The target was a FAS1-like dehydratase domain-containing protein from Priestia.

Target sequence: MIDGKFSILITKQDVQEYANSVNEKEGIYFSEEDAKQHGFASIPLPPSMPFLFLKPKEVLFHGVVHRTQSFDYNQPLYIDTNYMCEYTFKEVKRRHGYIFYEQKLTIFSEKGNQVATCSSTLIKGERE

Starting binder: MDDEQVLLLLPSLLRQALETFREAVRSTGADDIEMEMVFRAEVSRDGGKPSYSARIEYRPRRR

Co-folded model of the target and the binder:
Amino acid sequence: MIDGKFSILITKQDVQEYANSVNEKEGIYFSEEDAKQHGFASIPLPPSMPFLFLKPKEVLFHGVVHRTQSFDYNQPLYIDTNYMCEYTFKEVKRRHGYIFYEQKLTIFSEKGNQVATCSSTLIKGERE
Amino acid sequence: MDDEQVLLLLPSLLRQALETFREAVRSTGADDIEMEMVFRAEVSRDGGKPSYSARIEYRPRRR
């Protein structure tokens, strides 16, 4: 079941702000010329950045703890490029008083090719 | 994606994940959380299309 479909379009400024927030200093994230010299088509998105695109259901999460975070890439994501995203969120089990959730963002090029996946598992106490 | 791209992006993911998750751990006040990161890169013998993945897990430290 798909819980959301949306597009993303990330600018150079978005990348600069994110790279600075995570203390990333690699030049390919700040200079299109530097990125191209290293074999990129333009400035690539910092590979942890898709974490920000995860949009859990507003039904909410108080007290939710991230347990795992996964990224899977077939190609870089680039600035000024439209990507289509499919977001899913589900309860996967309940164990020892905790509820386990999984969320997954699948990112597609405009041609429909899957280019990346960003997934998390999360836990929450059943009464807490 | 080619090998040079992976060699730049995969270490970037490590640095970025460490910074992001270290701050999250510090904000909870937990000194006992262990972080495990598993990186995998895939290339063919003939230089086919490489890909990569990373998995990051947070665990309470065992004591």

All structures and binding effects here were computed, not measured, and may be mistaken.

The first mutant was Y58E. Binder Y58, on strand 2, lay against target H66 and R67 and shared a backbone hydrogen bond with the latter. Modelled with the target, the variant seemed a weaker binder than the start. It had no reliable pose, so lost aromatic packing was only a possible cause.

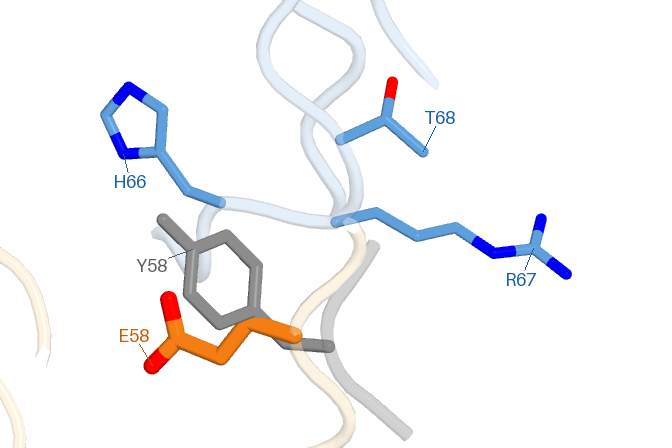
Y58E beside target H66, R67 and T68, with the old side chain gray, the new one orange and target residues blue. Each close-up shows one of several predicted models, with close polar atoms joined by dashes; only those that persist from model to model count as bonds in the text.

Next came L9D/Q16M/Y58N. Besides changing binder Y58, it replaced two residues of helix 1: L9, which touched target Y29, F40 and P76, and Q16, which hydrogen-bonded to target E24 and S48. The model estimated that binding was greatly diminished. No dependable pose emerged. Placing a charge in a hydrophobic patch and removing hydrogen bonds could both have hurt.

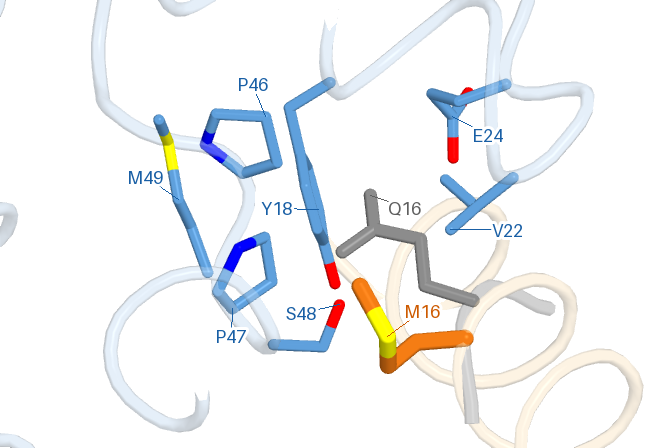
Q16M, laid onto the earlier design's pose, among target V22, E24, P47 and S48.

In Q5I/L8H/A54L, binder Q5 had hydrogen-bonded to the target's G39 backbone, binder L8 had touched target I28, H38 and F40, and binder A54 had paired backbones with target F71. Against the starting design, predicted affinity fell. The pose was uncertain, and no single swap could be blamed.

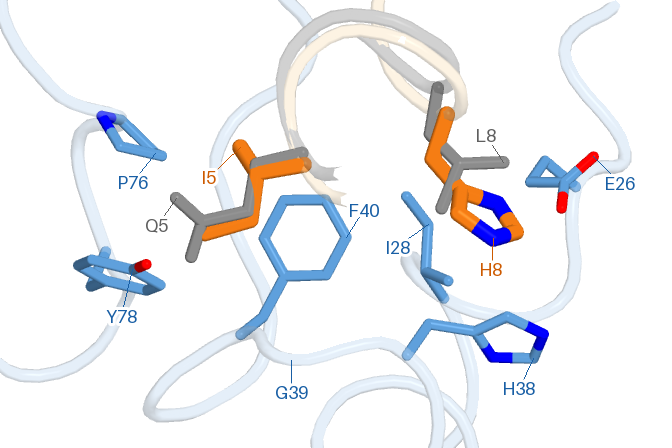
L8H and Q5I near target I28, H38, G39 and F40.

E4K reversed the charge of a binder helix residue resting on target H38. This mutant was predicted to bind about as tightly as the start, which remained the incumbent. The lysine found no lasting partner, and binder L8 lost target I28, suggesting that neither contact mattered much.

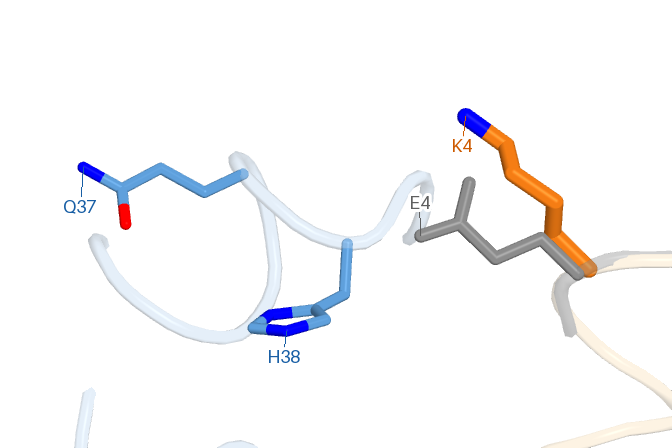
E4K beside target Q37 and H38.

S12K/S51E/Y58W altered binder Y58 again, along with S12, which hydrogen-bonded to target Y29 and touched target P47, and binder S51, which grazed target Y73 and N74. In the modelled complex it appeared a far weaker binder. Lysine may have been too large for the serine's place, but three swaps and no trustworthy pose left that open.

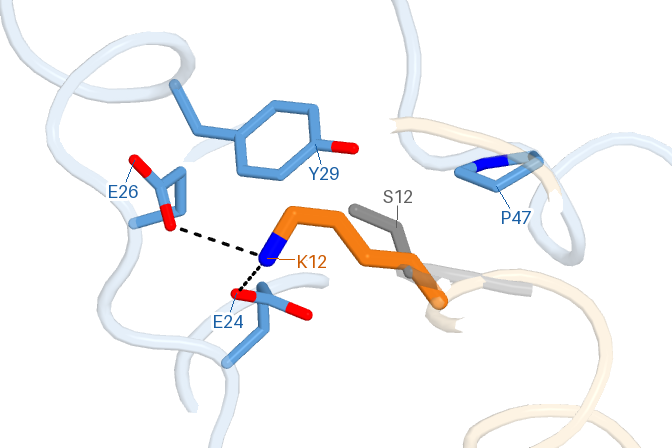
S12K among target E24, E26, Y29 and P47.

E57S shortened a binder strand residue lying on target T68. The model estimated that it diminished binding. Serine only brushed target R67 and T68, while far away binder M1 lost target Y73 and Q75 and the helix gained hydrogen bonds to the target's backbone. The binder may have settled differently overall.

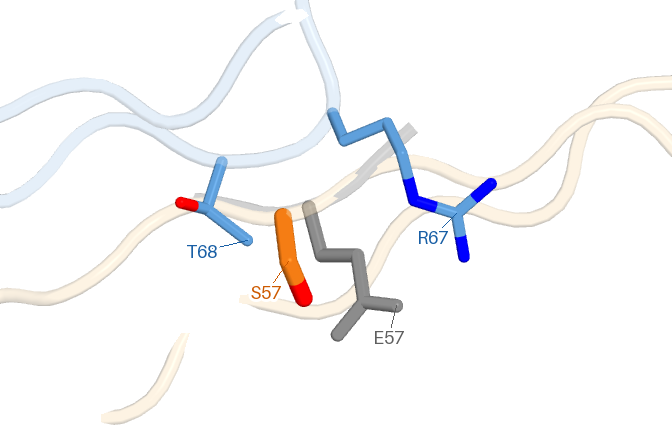
E57S beside target R67 and T68.

M1Y replaced the binder's first residue, which nestled against target Y73, N74, Q75 and P76. Relative to the incumbent, it lowered predicted affinity sharply. The mutant could not be placed with confidence; perhaps flexible methionine fitted this stretch where a rigid ring could not.

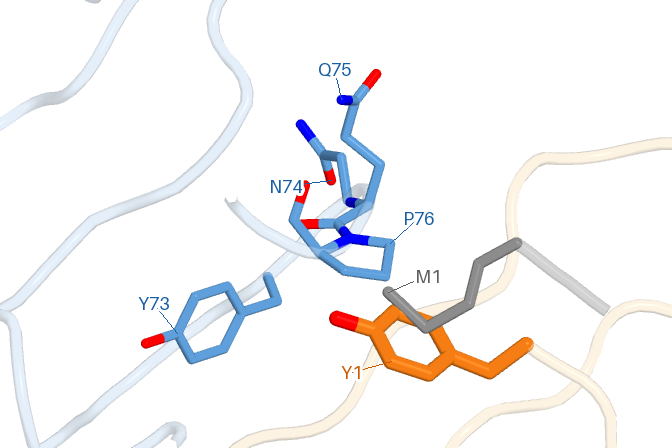
M1Y with target Y73, N74, Q75 and P76.

Y52F removed the hydroxyl from binder Y52, whose backbone paired with target Y73. The mutant was predicted to bind more tightly and became the incumbent. Phenylalanine kept the backbone bond and also packed against target Y73, plausibly because the less polar ring settled there more easily.

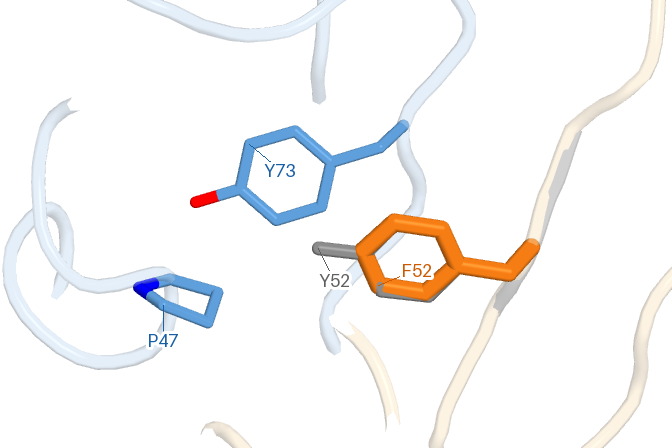
Y52F near target P47 and Y73.

On that background, R55L replaced a binder strand arginine that leaned on target T68. Modelled in complex, it seemed a much stronger binder, and it was carried forward. Leucine only skimmed target T68, Q69 and S70, so contacts did not explain the gain. Removing a charge or stabilizing the binder's strand might have helped.

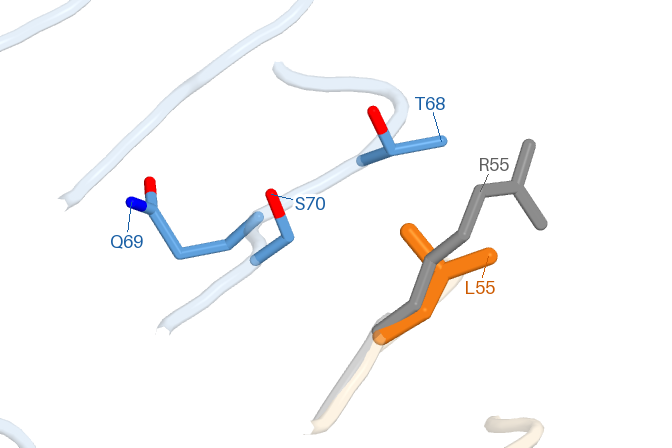
R55L beside target T68, Q69 and S70.

Q16Y/I56L/E57Q changed binder Q16, the partner of target E24 and S48; binder I56, which paired backbones with target Q69 and touched target F71; and binder E57, on target T68. The model estimated a large loss of binding. The new strand residues kept the backbone bond and the contact with target T68, but tyrosine lay against target S48, Q69 and F71 without the glutamine's hydrogen bonds. Their loss was a likely cause, though not isolated.

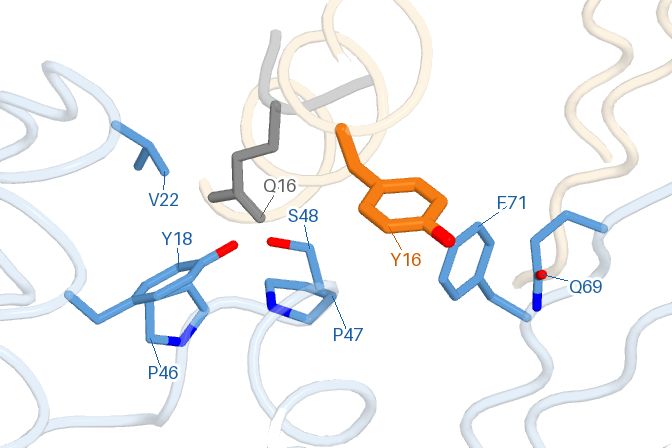
Q16Y among target V22, P47, S48, Q69 and F71.

L8Y enlarged the binder leucine touching target I28, H38 and F40. With the incumbent as baseline, predicted affinity stayed about level, and the swap was not kept. Tyrosine additionally reached target E26 and hydrogen-bonded to target H38, while binder L9 lost target Y29, possibly cancelling the benefit.

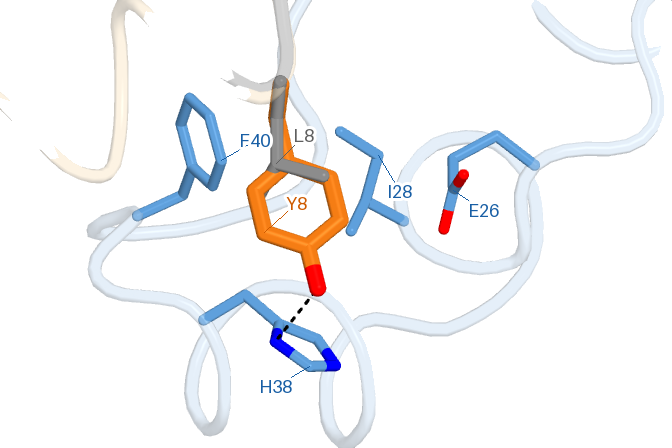
L8Y with target E26, I28, H38 and F40.

E23Q/P50Y/P60Y involved binder E23 and P60, which had no consistent target partners, and binder P50, which grazed target N74. Predicted binding was tighter, and all three swaps entered the incumbent. Binder Q23 hydrogen-bonded to the target's S21 backbone, while binder Y60 packed against target V65 and bonded to the target's H66 backbone. Binder Y50 still made only glancing contact, and binder M1 gained a backbone bond with target N74. Extending the interface probably helped, though no swap was tested alone.

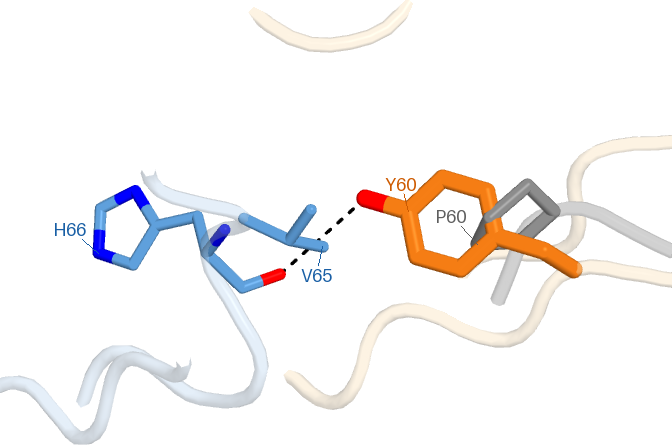
P60Y beside target V65 and H66.

S12D put a charge on the binder position that hydrogen-bonded to target Y29 and touched target P47. The modelled variant appeared a weaker binder. Aspartate lost target Y29, bonded to target S48 instead, and sat close to target E24. Repulsion between the two acids may have outweighed the new bonds.

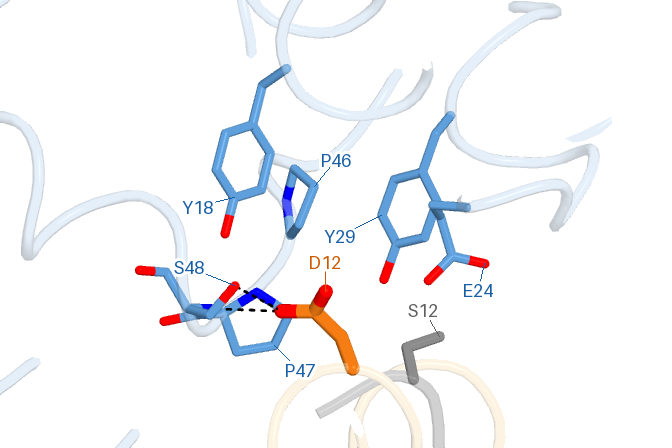
S12D among target E24, Y29, P46, P47 and S48.

I56T replaced the binder isoleucine that now lay against both target Q69 and F71. By the model's estimate, binding diminished. Threonine kept the backbone bond to target Q69 but lost both packing contacts, suggesting that this position contributed hydrophobic bulk as well as strand pairing.

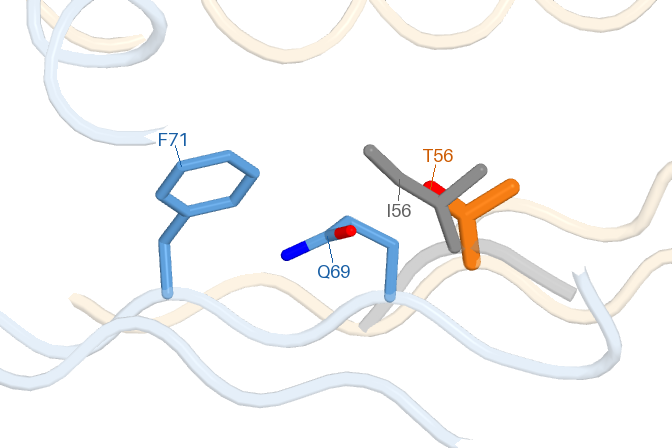
I56T beside target Q69 and F71.

E4V returned to the binder glutamate resting on target H38. Computed affinity held near the incumbent's, and the glutamate stayed. Valine scarcely reached that histidine, which, as with lysine, suggested an undemanding position.

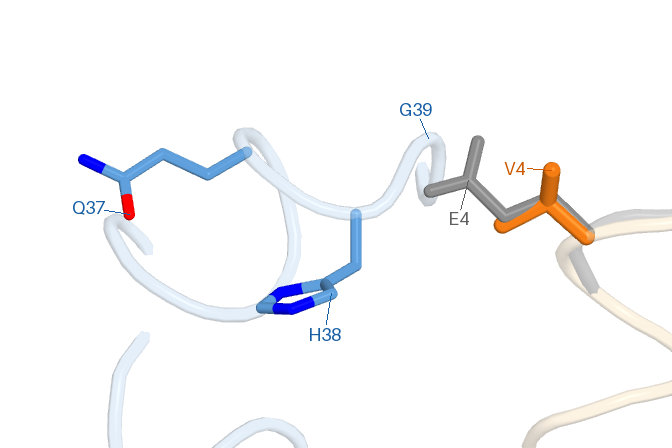
E4V near target Q37, H38 and G39.

L9M/L13Y/R15K changed the helix face. Binder L9 had touched target Y29, F40, P44 and P76; binder L13 had touched target P47, S48 and F71; and binder R15 had formed a salt bridge with target E24. The mutant was predicted to bind far more loosely. Methionine traded target Y29 for P47, yet tyrosine kept the leucine's partners and lysine kept the salt bridge. These modest changes hardly explained so large a loss, although crowding by the larger ring was possible.

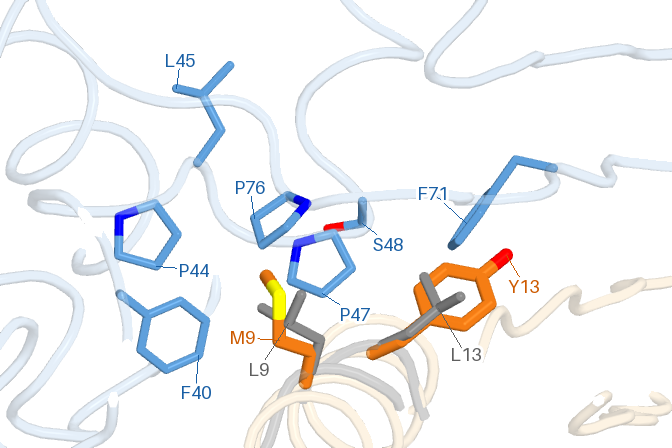
L9M and L13Y among target F40, P44, P47, F71 and P76.

I56H placed a polar ring where the binder's isoleucine met target Q69 and F71. Modelled with the target, it seemed a weaker binder. Histidine retained both contacts and added a hydrogen bond to the target's Q69 backbone, so the contacts offered no explanation. Together with threonine, it hinted that polarity was unwelcome beside target F71.

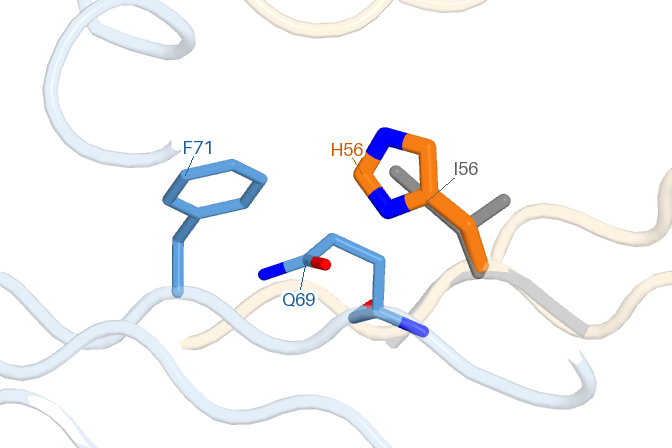
I56H beside target Q69 and F71.

L8F replaced the binder leucine that by then touched target H38 and F40. The model estimated essentially unchanged binding, and the incumbent stood. Phenylalanine added target E26 and I28, but binder L9 again lost target Y29, apparently the same trade as with tyrosine.

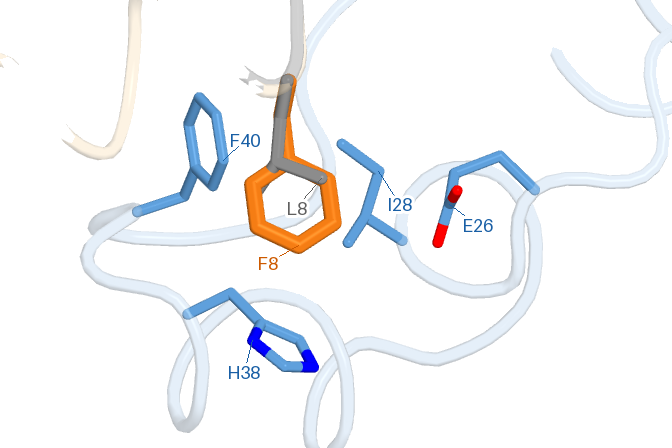
L8F with target E26, I28, H38 and F40.

The best design carried E23Q/P50Y/Y52F/R55L/P60Y. Its interface was modelled with confidence, and it was predicted to bind far better than the start.

Final binder: MDDEQVLLLLPSLLRQALETFRQAVRSTGADDIEMEMVFRAEVSRDGGKYSFSALIEYRYRRR

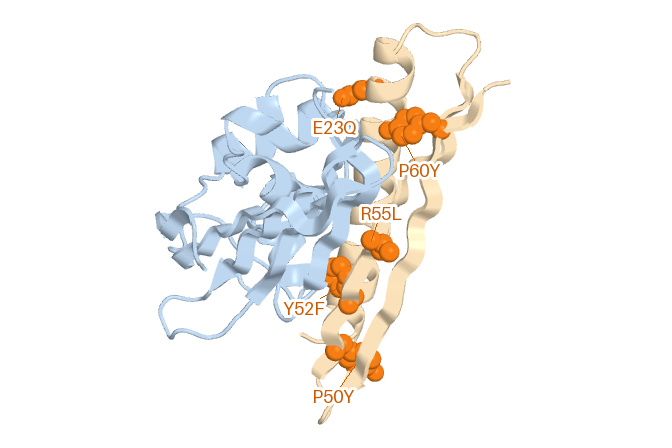
The final complex, with the target pale blue, the binder pale orange and side chains that differ from the start as orange spheres.

The predictions favored a binder that held this target with both a strand and a helix. Binder positions 52, 54, 56 and 58 paired backbones with target Y73, F71, Q69 and R67. Along that binder strand, they preferred phenylalanine to tyrosine at 52, leucine to arginine at 55, isoleucine to polar threonine or histidine at 56, glutamate to serine at 57, and tyrosine to glutamate at 58. Binder Q23 and Y60 extended the interface, though their support came only as a group with Y50.

On the helix, the favored design set leucines 9 and 13 against the target's prolines and aromatic rings, a small neutral S12 against target Y29, a positive R15 against target E24, and a hydrogen-bonding Q16 between target E24 and S48. Of these binder positions, only 12 was changed alone. Methionine was strongly preferred to tyrosine at binder position 1, whereas position 4 tolerated lysine or valine and position 8 accepted phenylalanine or tyrosine without gain. The predictions argued against an acid at binder position 12 or 58, a polar side chain at 56 and, less certainly, any swap that gave up the hydrogen bonds of binder Q16.